# Substitutions in a minibinder against a GspE N-terminal domain-containing protein

The target was the type II secretion system protein GspE N-terminal domain-containing protein from Candidatus Dependentiae.

Target sequence: MKKEISFVQRLTTSLLANQAITQKEADSLVTMFHDRAKGKVDNFLLDEGMVEREELLKALSDVYQVPYFDVHGYFFEHDLLATFPKDILISKGIIPLQIDEDILIVVASNPEDPELLDVIGHSVSYDIQFNVGIARDIIDAIEEYYDQSAILDDIEEFDEDYDDEDDMDEDDDMDEDIFDDEY

Starting binder sequence: SSMDVLEFLAKLFEEILERSGLDADDEELAETFEELVEEVDEELEEEAEEYREFFLRLVRFILREMKKRKEAQ

Backbone model:
Amino acid sequence: MKKEISFVQRLTTSLLANQAITQKEADSLVTMFHDRAKGKVDNFLLDEGMVEREELLKALSDVYQVPYFDVHGYFFEHDLLATFPKDILISKGIIPLQIDEDILIVVASNPEDPELLDVIGHSVSYDIQFNVGIARDIIDAIEEYYDQSAILDDIEEFDEDYDDEDDMDEDDDMDEDIFDDEY
Amino acid sequence: SSMDVLEFLAKLFEEILERSGLDADDEELAETFEELVEEVDEELEEEAEEYREFFLRLVRFILREMKKRKEAQ
Repeated sequence: MKKEISFVQRLTTSLLANQAITQKEADSLVTMFHDRAKGKVDNFLLDEGMVEREELLKALSDVYQVPYFDVHGYFFEHDLLATFPKDILISKGIIPLQIDEDILIVVASNPEDPELLDVIGHSVSYDIQFNVGIARDIIDAIEEYYDQSAILDDIEEFDEDYDDEDDMDEDDDMDEDIFDDEY
Repeated sequence: SSMDVLEFLAKLFEEILERSGLDADDEELAETFEELVEEVDEELEEEAEEYREFFLRLVRFILREMKKRKEAQ
């Protein structure tokens, strides 16, 4: 019989080893949060102030054995994000960080997702390296980027009489939906 | 032992989530916790009370997430 250690158990083991949480907290999380909190334990830990963002990132790095990257407050390159469909970035919890020679560094909420390389390969042909990031921060960064892009497009459409091009054929301000089930 | 109380609390966690409405307030959740904890022996009740604040924080968090998912549909 194959034993699989849950994400909650893997995360709390690392947080405990790094002294970010107590044994009592770790036991409580594993026992009560195990099946209901897949993908949500991060939000709980941050919202309740049980861990700092850096402590969580270090633990995620230990779990996934990749470097961590703090996306909170980082300014992502517009041209690089625009290369990828928004719905792919949101659904997979990934955000492209930078290109270093022939390597694209991608921040992923789950670097162990076996579909990531195939999905990324539909948009680019770089070699891929992953950093791990906090899932909610990745989603927030993507949504902030697209909100800013929608505002800029609207401004250009409204400012047509100000000696600009008047190609307002389409309205590009499509609403993005937040998919809570996968989030 | 601490494992006994945690197993009890895990069972209680599931029961409170099943009983509570998504809009239950703090007093309602606390009352439900106390009602269920009083049904066990005094030693286990005392141990469970040591986890009360953590337990109720977790219940509120999960109810809020369930509500957000329902409203997104």

All structures and binding effects described here were computed, not measured, and remain predictions however plausible they seem.

## Trial 1: R69E

R69E, in binder helix 3, left the ranking essentially unchanged. Arginine had no persistent target contact, whereas glutamate formed a salt bridge with target K40. The new charge pair brought no evident benefit, and the starting design remained the parent sequence.

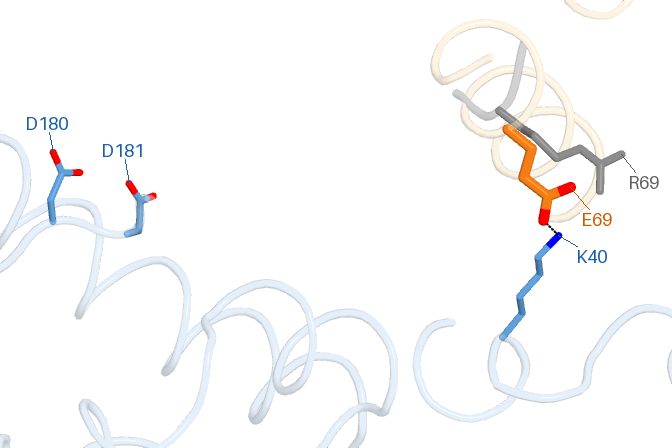
R69E near target K40, D180 and D181, with the old side chain gray, the new one orange and target residues blue. Here and below, any dashes link polar atoms that lie close in one sampled model; only those that persist from model to model count as bonds in the text.

## Trial 2: F13Y

F13Y, in binder helix 1, ranked level with the parent sequence and was not kept. Phenylalanine had rested against target R36, while tyrosine hydrogen-bonded to the backbone of target H34. One interaction may have offset the other.

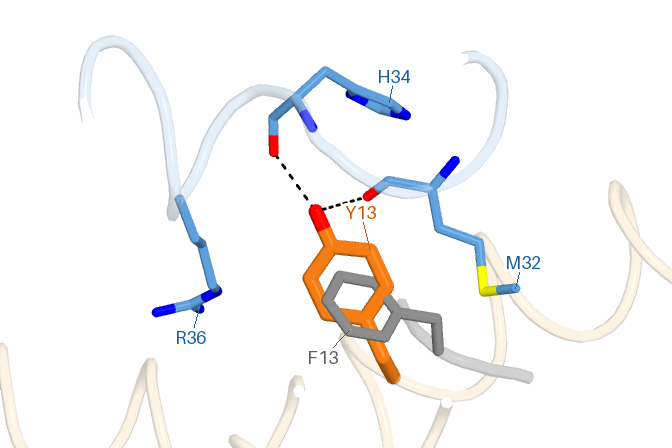
F13Y with target M32, H34 and R36.

## Trial 3: F54I

F54I, in helix 3, ranked higher and was carried forward. Isoleucine retained contact with target S28, F44 and M50 but not L29. Binder F13 gained target M32, binder L58 reached target S28, and binder R57 hydrogen-bonded to the target E48 backbone, although binder L17 lost target R36. The smaller hydrophobic side chain may have let its neighbors settle closer.

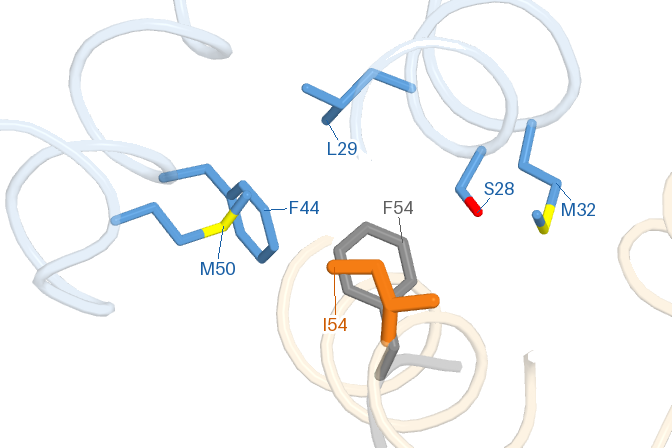
F54I with target S28, L29, M32, F44 and M50.

## Trial 4: Y51F

Y51F, in helix 3, ranked far lower than the new parent sequence. Tyrosine had lain against target K24, and the variant could not be reliably placed on the target. That contact did not explain why removing a hydroxyl mattered so much.

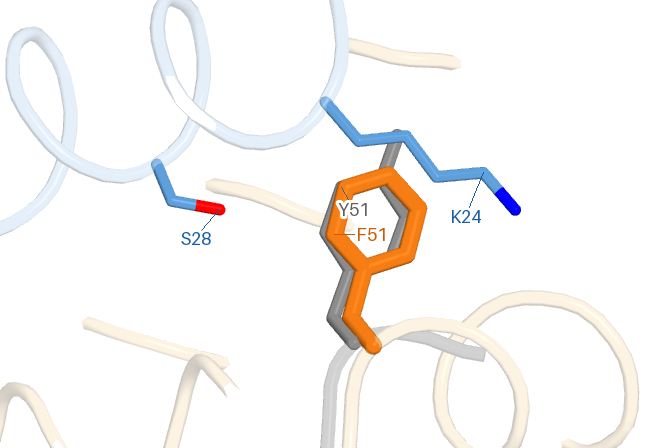
Y51F, overlaid on the earlier pose, with target K24 and S28.

## Trial 5: F13P/E65K

F13P/E65K was computed to be strongly unfavorable. Proline kept target M32 but lost R36, and lysine, in helix 3, gave up glutamate's marginal contact with target K40. The binder shifted, bringing its E50 against target K24, while its L9, E14 and I62 separated from target M32, R36 and F33, respectively. Proline may have distorted helix 1, but neither substitution was tested alone.

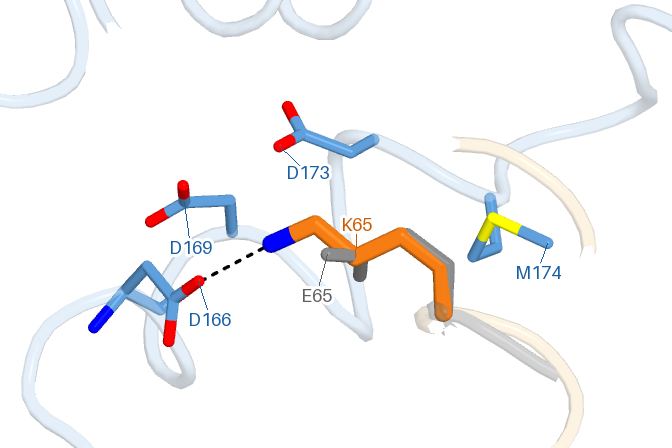
E65K with target D166, D169, D173 and M174, the old binder overlaid on the new pose.

## Trial 6: L9H

With L9H, in helix 1, the design ranked much lower. Leucine had touched target M32, and histidine yielded no dependable binding arrangement. A polar ring was probably a poor partner for the nonpolar methionine.

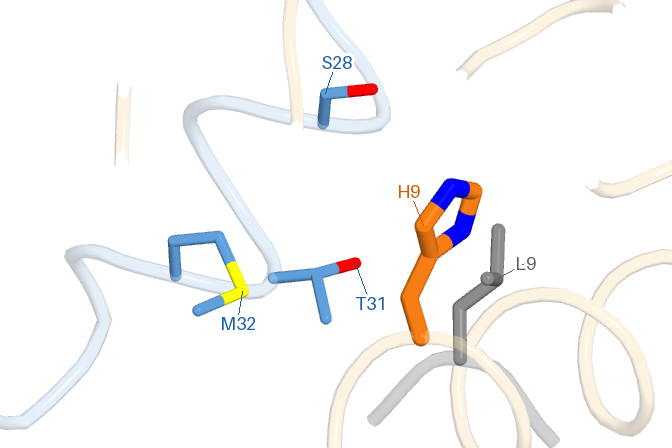
L9H with target S28, T31 and M32.

## Trial 7: F13V/F61Q

F13V/F61Q also ranked far lower, and its position on the target was uncertain. Binder F13 had contacted target M32 and R36, while F61, in helix 3, had covered target F33, K40, N43 and F44. Losing both rings plausibly removed too much nonpolar surface, though their contributions could not be separated.

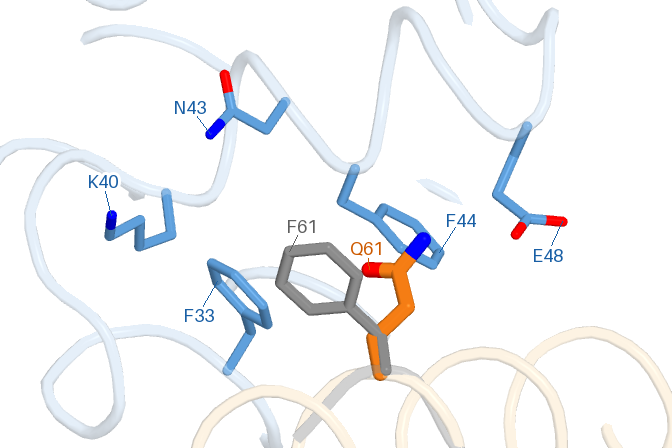
F61Q, overlaid on the earlier pose, with target F33, K40, N43, F44 and E48.

## Trial 8: E14F

E14F, in helix 1, was computed to be unfavorable. Phenylalanine still touched target R36 but could not replace glutamate's salt bridge, and binder L9 lost target M32. The arginine appeared to prefer an opposite charge at this position.

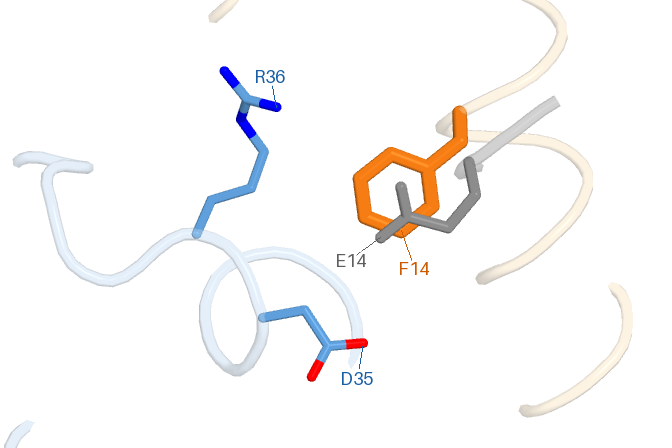
E14F with target D35 and R36.

## Trial 9: I62F

I62F, in helix 3, ranked higher and became the parent sequence. Isoleucine had contacted target F33, whereas phenylalanine spanned both F33 and R36. An aromatic ring suits both partners, and its longer reach apparently outweighed the loss of binder L9's contact with target M32.

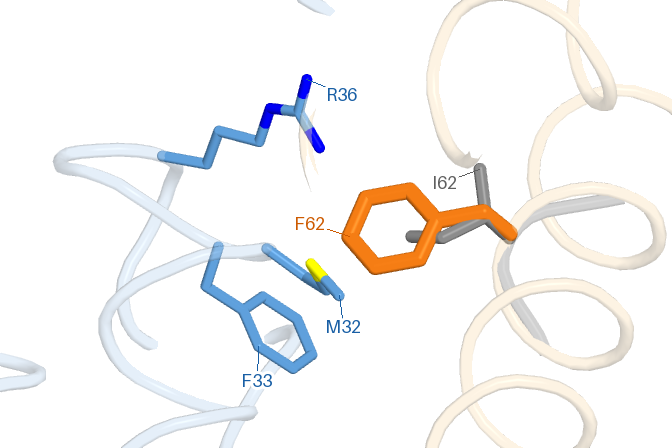
I62F with target M32, F33 and R36, the old binder overlaid on the new pose.

## Trial 10: I54Q/R57K

I54Q/R57K, both in helix 3, was computed to be highly unfavorable and gave no reliable pose. Binder I54 had sat against target S28, F44 and M50. Binder R57 had touched target F44 and held E48 through a salt bridge and a backbone hydrogen bond. Glutamine's polarity, lysine's more limited hydrogen bonding, or both could have been responsible.

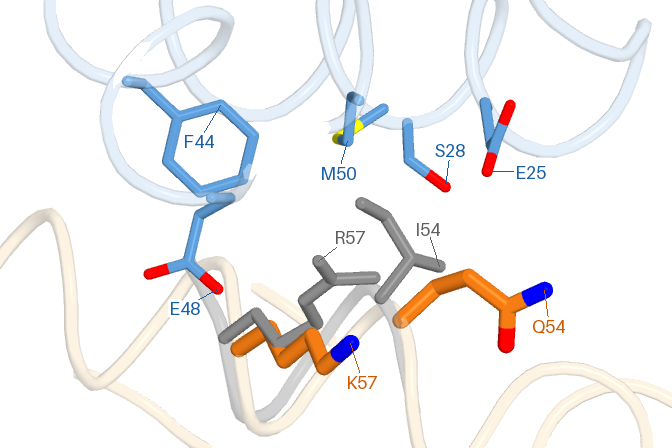
I54Q/R57K, overlaid on the earlier pose, with target E25, S28, F44, E48 and M50.

## Trial 11: F13Y

Repeated in a parent sequence carrying I54 and F62, F13Y ranked far lower. Tyrosine added target R36 to phenylalanine's contact with M32, but the binder moved and its E50 lost a salt bridge with target K24. The contrast with trial 2 suggested that tolerance of the hydroxyl depended on the surrounding residues.

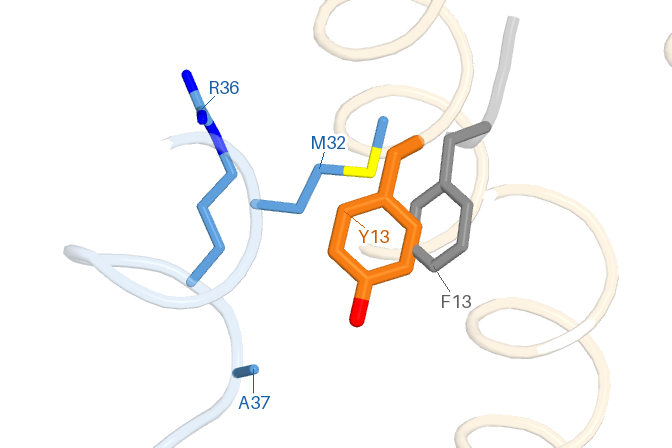
F13Y with target M32, R36 and A37.

## Trial 12: Y51F/F61W

Y51F/F61W was computed to be favorable, and both substitutions were carried forward. Binder F51 stayed against target K24. Tryptophan retained target F33, N43 and F44, gave up K40, and gained contact and a hydrogen bond with D47. In the shifted pose, binder R57 moved its nonpolar contact from target E48 to M50, and binder E65 approached the like-charged target D47.

The indole offered a broad ring and a hydrogen-bond donor, a plausible advantage here. However, F61W was never tested alone, and the earlier Y51F trial lacked F62, so the credit belonged to the pair.

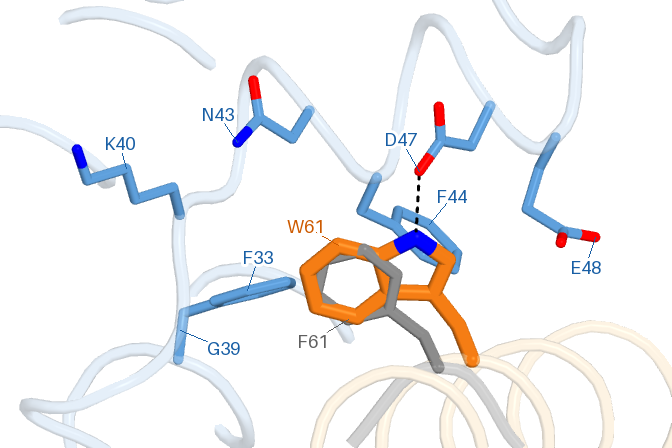
F61W with target F33, G39, K40, N43, F44, D47 and E48.

## Trial 13: L58I

L58I, in helix 3, made no appreciable difference to the ranking and was not retained. Like leucine, isoleucine contacted target S28, M32, F33 and F44, although binder I54 lost target F44 and binder W61 lost some contact with target D47. The site seemed to accept either aliphatic shape.

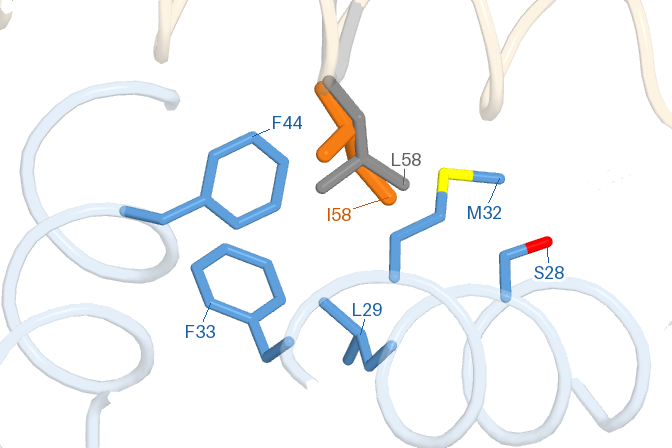
L58I with target S28, L29, M32, F33 and F44, the old binder overlaid on the new pose.

## Trial 14: L58F

L58F ranked much lower than the parent sequence. Phenylalanine added target L29 to leucine's contacts, and binder W61 reached target K40 and E48, but binder I54 and R57 lost target F44 and M50, respectively. Since isoleucine was tolerated, the ring was probably too bulky for this central site.

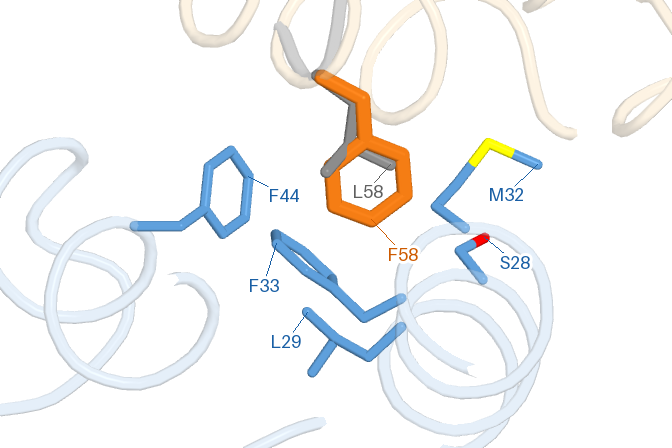
L58F with target S28, L29, M32, F33 and F44, the old binder overlaid on the new pose.

## Trial 15: F55A

F55A, in helix 3, was computed to be strongly unfavorable. Alanine lost phenylalanine's contact with target M32. The binder repositioned, its F51 meeting target S28 and its W61 meeting target K40, while its E14 lost the salt bridge with target R36. The ring had likely both covered the methionine and steadied the pose.

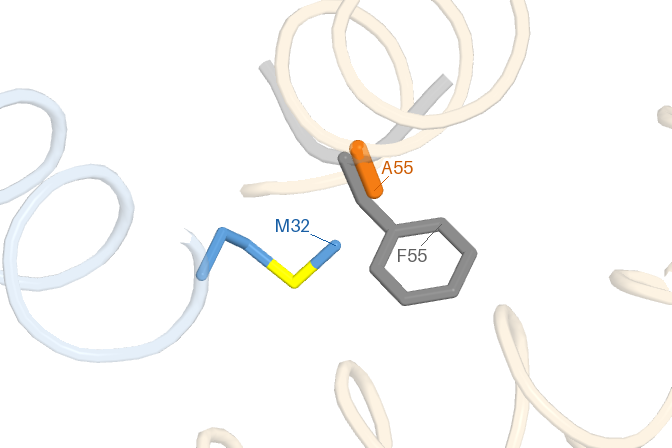
F55A with target M32.

## Trial 16: L9Y

The L9Y variant ranked far lower. Leucine had only grazed target M32, and tyrosine made no lasting target contact. The pose changed, with binder W61 reaching target K40. These contacts explained little, but together with L9H the result suggested that polar rings disturbed the binder's own packing or its seating on the target.

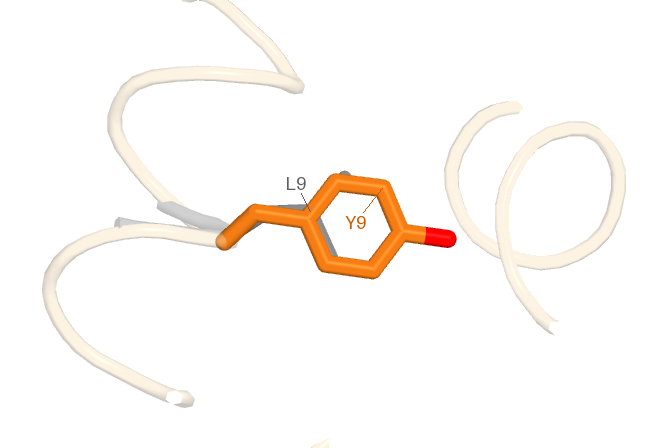
L9Y, the old binder overlaid on the new pose, with no target residue close enough to draw.

## Trial 17: R69E

R69E was again computed to be neutral and was not kept. Arginine had leaned on target K38, whereas glutamate only brushed target K40, which binder W61 now also touched. Neither arrangement offered a discernible advantage.

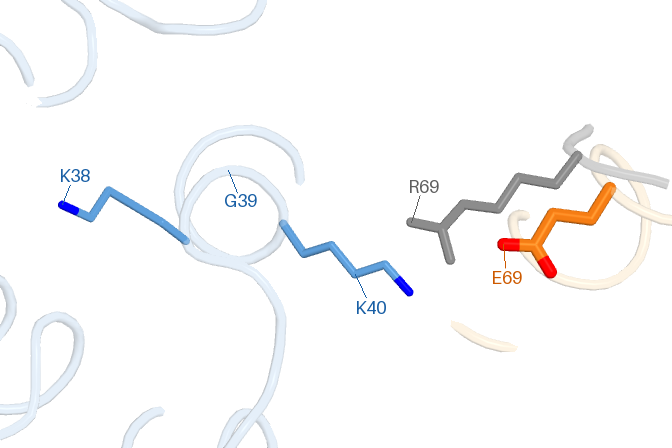
R69E with target K38, G39 and K40.

## Trial 18: L58I/R69E

L58I/R69E ranked alongside the parent sequence, which was retained. Isoleucine preserved leucine's contacts, and glutamate exchanged arginine's contact with target K38 for a salt bridge with K40. The pose shifted, with binder W61 gaining target K40 and binder I54 losing target F44. Two individually neutral substitutions thus remained neutral together.

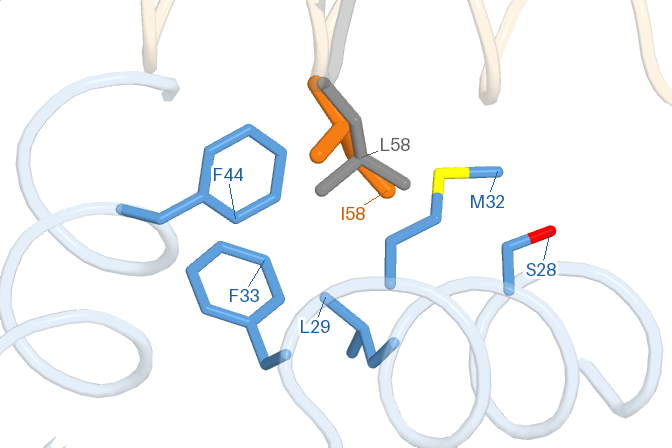
L58I with target S28, L29, M32, F33 and F44, the old binder overlaid on the new pose.

## Final design and target preferences

The best design, from trial 12, carried Y51F/F54I/F61W/I62F. It ranked far higher than the starting design, and its interface was predicted with confidence.

Final binder sequence: SSMDVLEFLAKLFEEILERSGLDADDEELAETFEELVEEVDEELEEEAEEFREIFLRLVRWFLREMKKRKEAQ

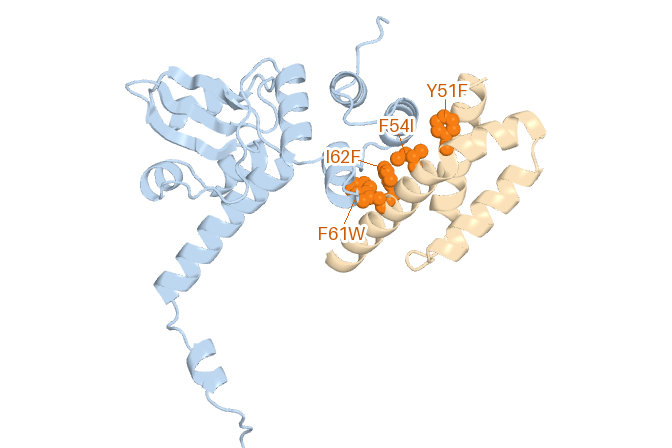
The final complex, with the target pale blue, the binder pale orange and the substituted side chains as orange spheres.

The predictions favored hydrophobic side chains of the right size along binder helix 3, covering target M32, F33, F44 and M50. Isoleucine was preferred to phenylalanine at binder position 54, and position 58 accepted leucine or isoleucine but not phenylalanine. Aromatic rings suited position 55, against target M32, and position 62, against target F33 and R36. Tryptophan at 61, hydrogen-bonded to target D47, was favored together with phenylalanine at 51, against target K24.

In helix 1, the predictions favored leucine at 9, phenylalanine at 13 and glutamate at 14, opposite target R36. Binder R57 and R64 paired with target E48, and binder E50 with target K24, although these residues were not tested individually. Reversing the charge at 69 offered no predicted gain.

The substitutions to avoid, by these predictions, were polar rings at 9, tyrosine at 13 once I54 and F62 were present, phenylalanine at 14 or 58, and alanine at 55. The same applied to Y51F without its later companions, and to the pairs F13P/E65K, F13V/F61Q and I54Q/R57K.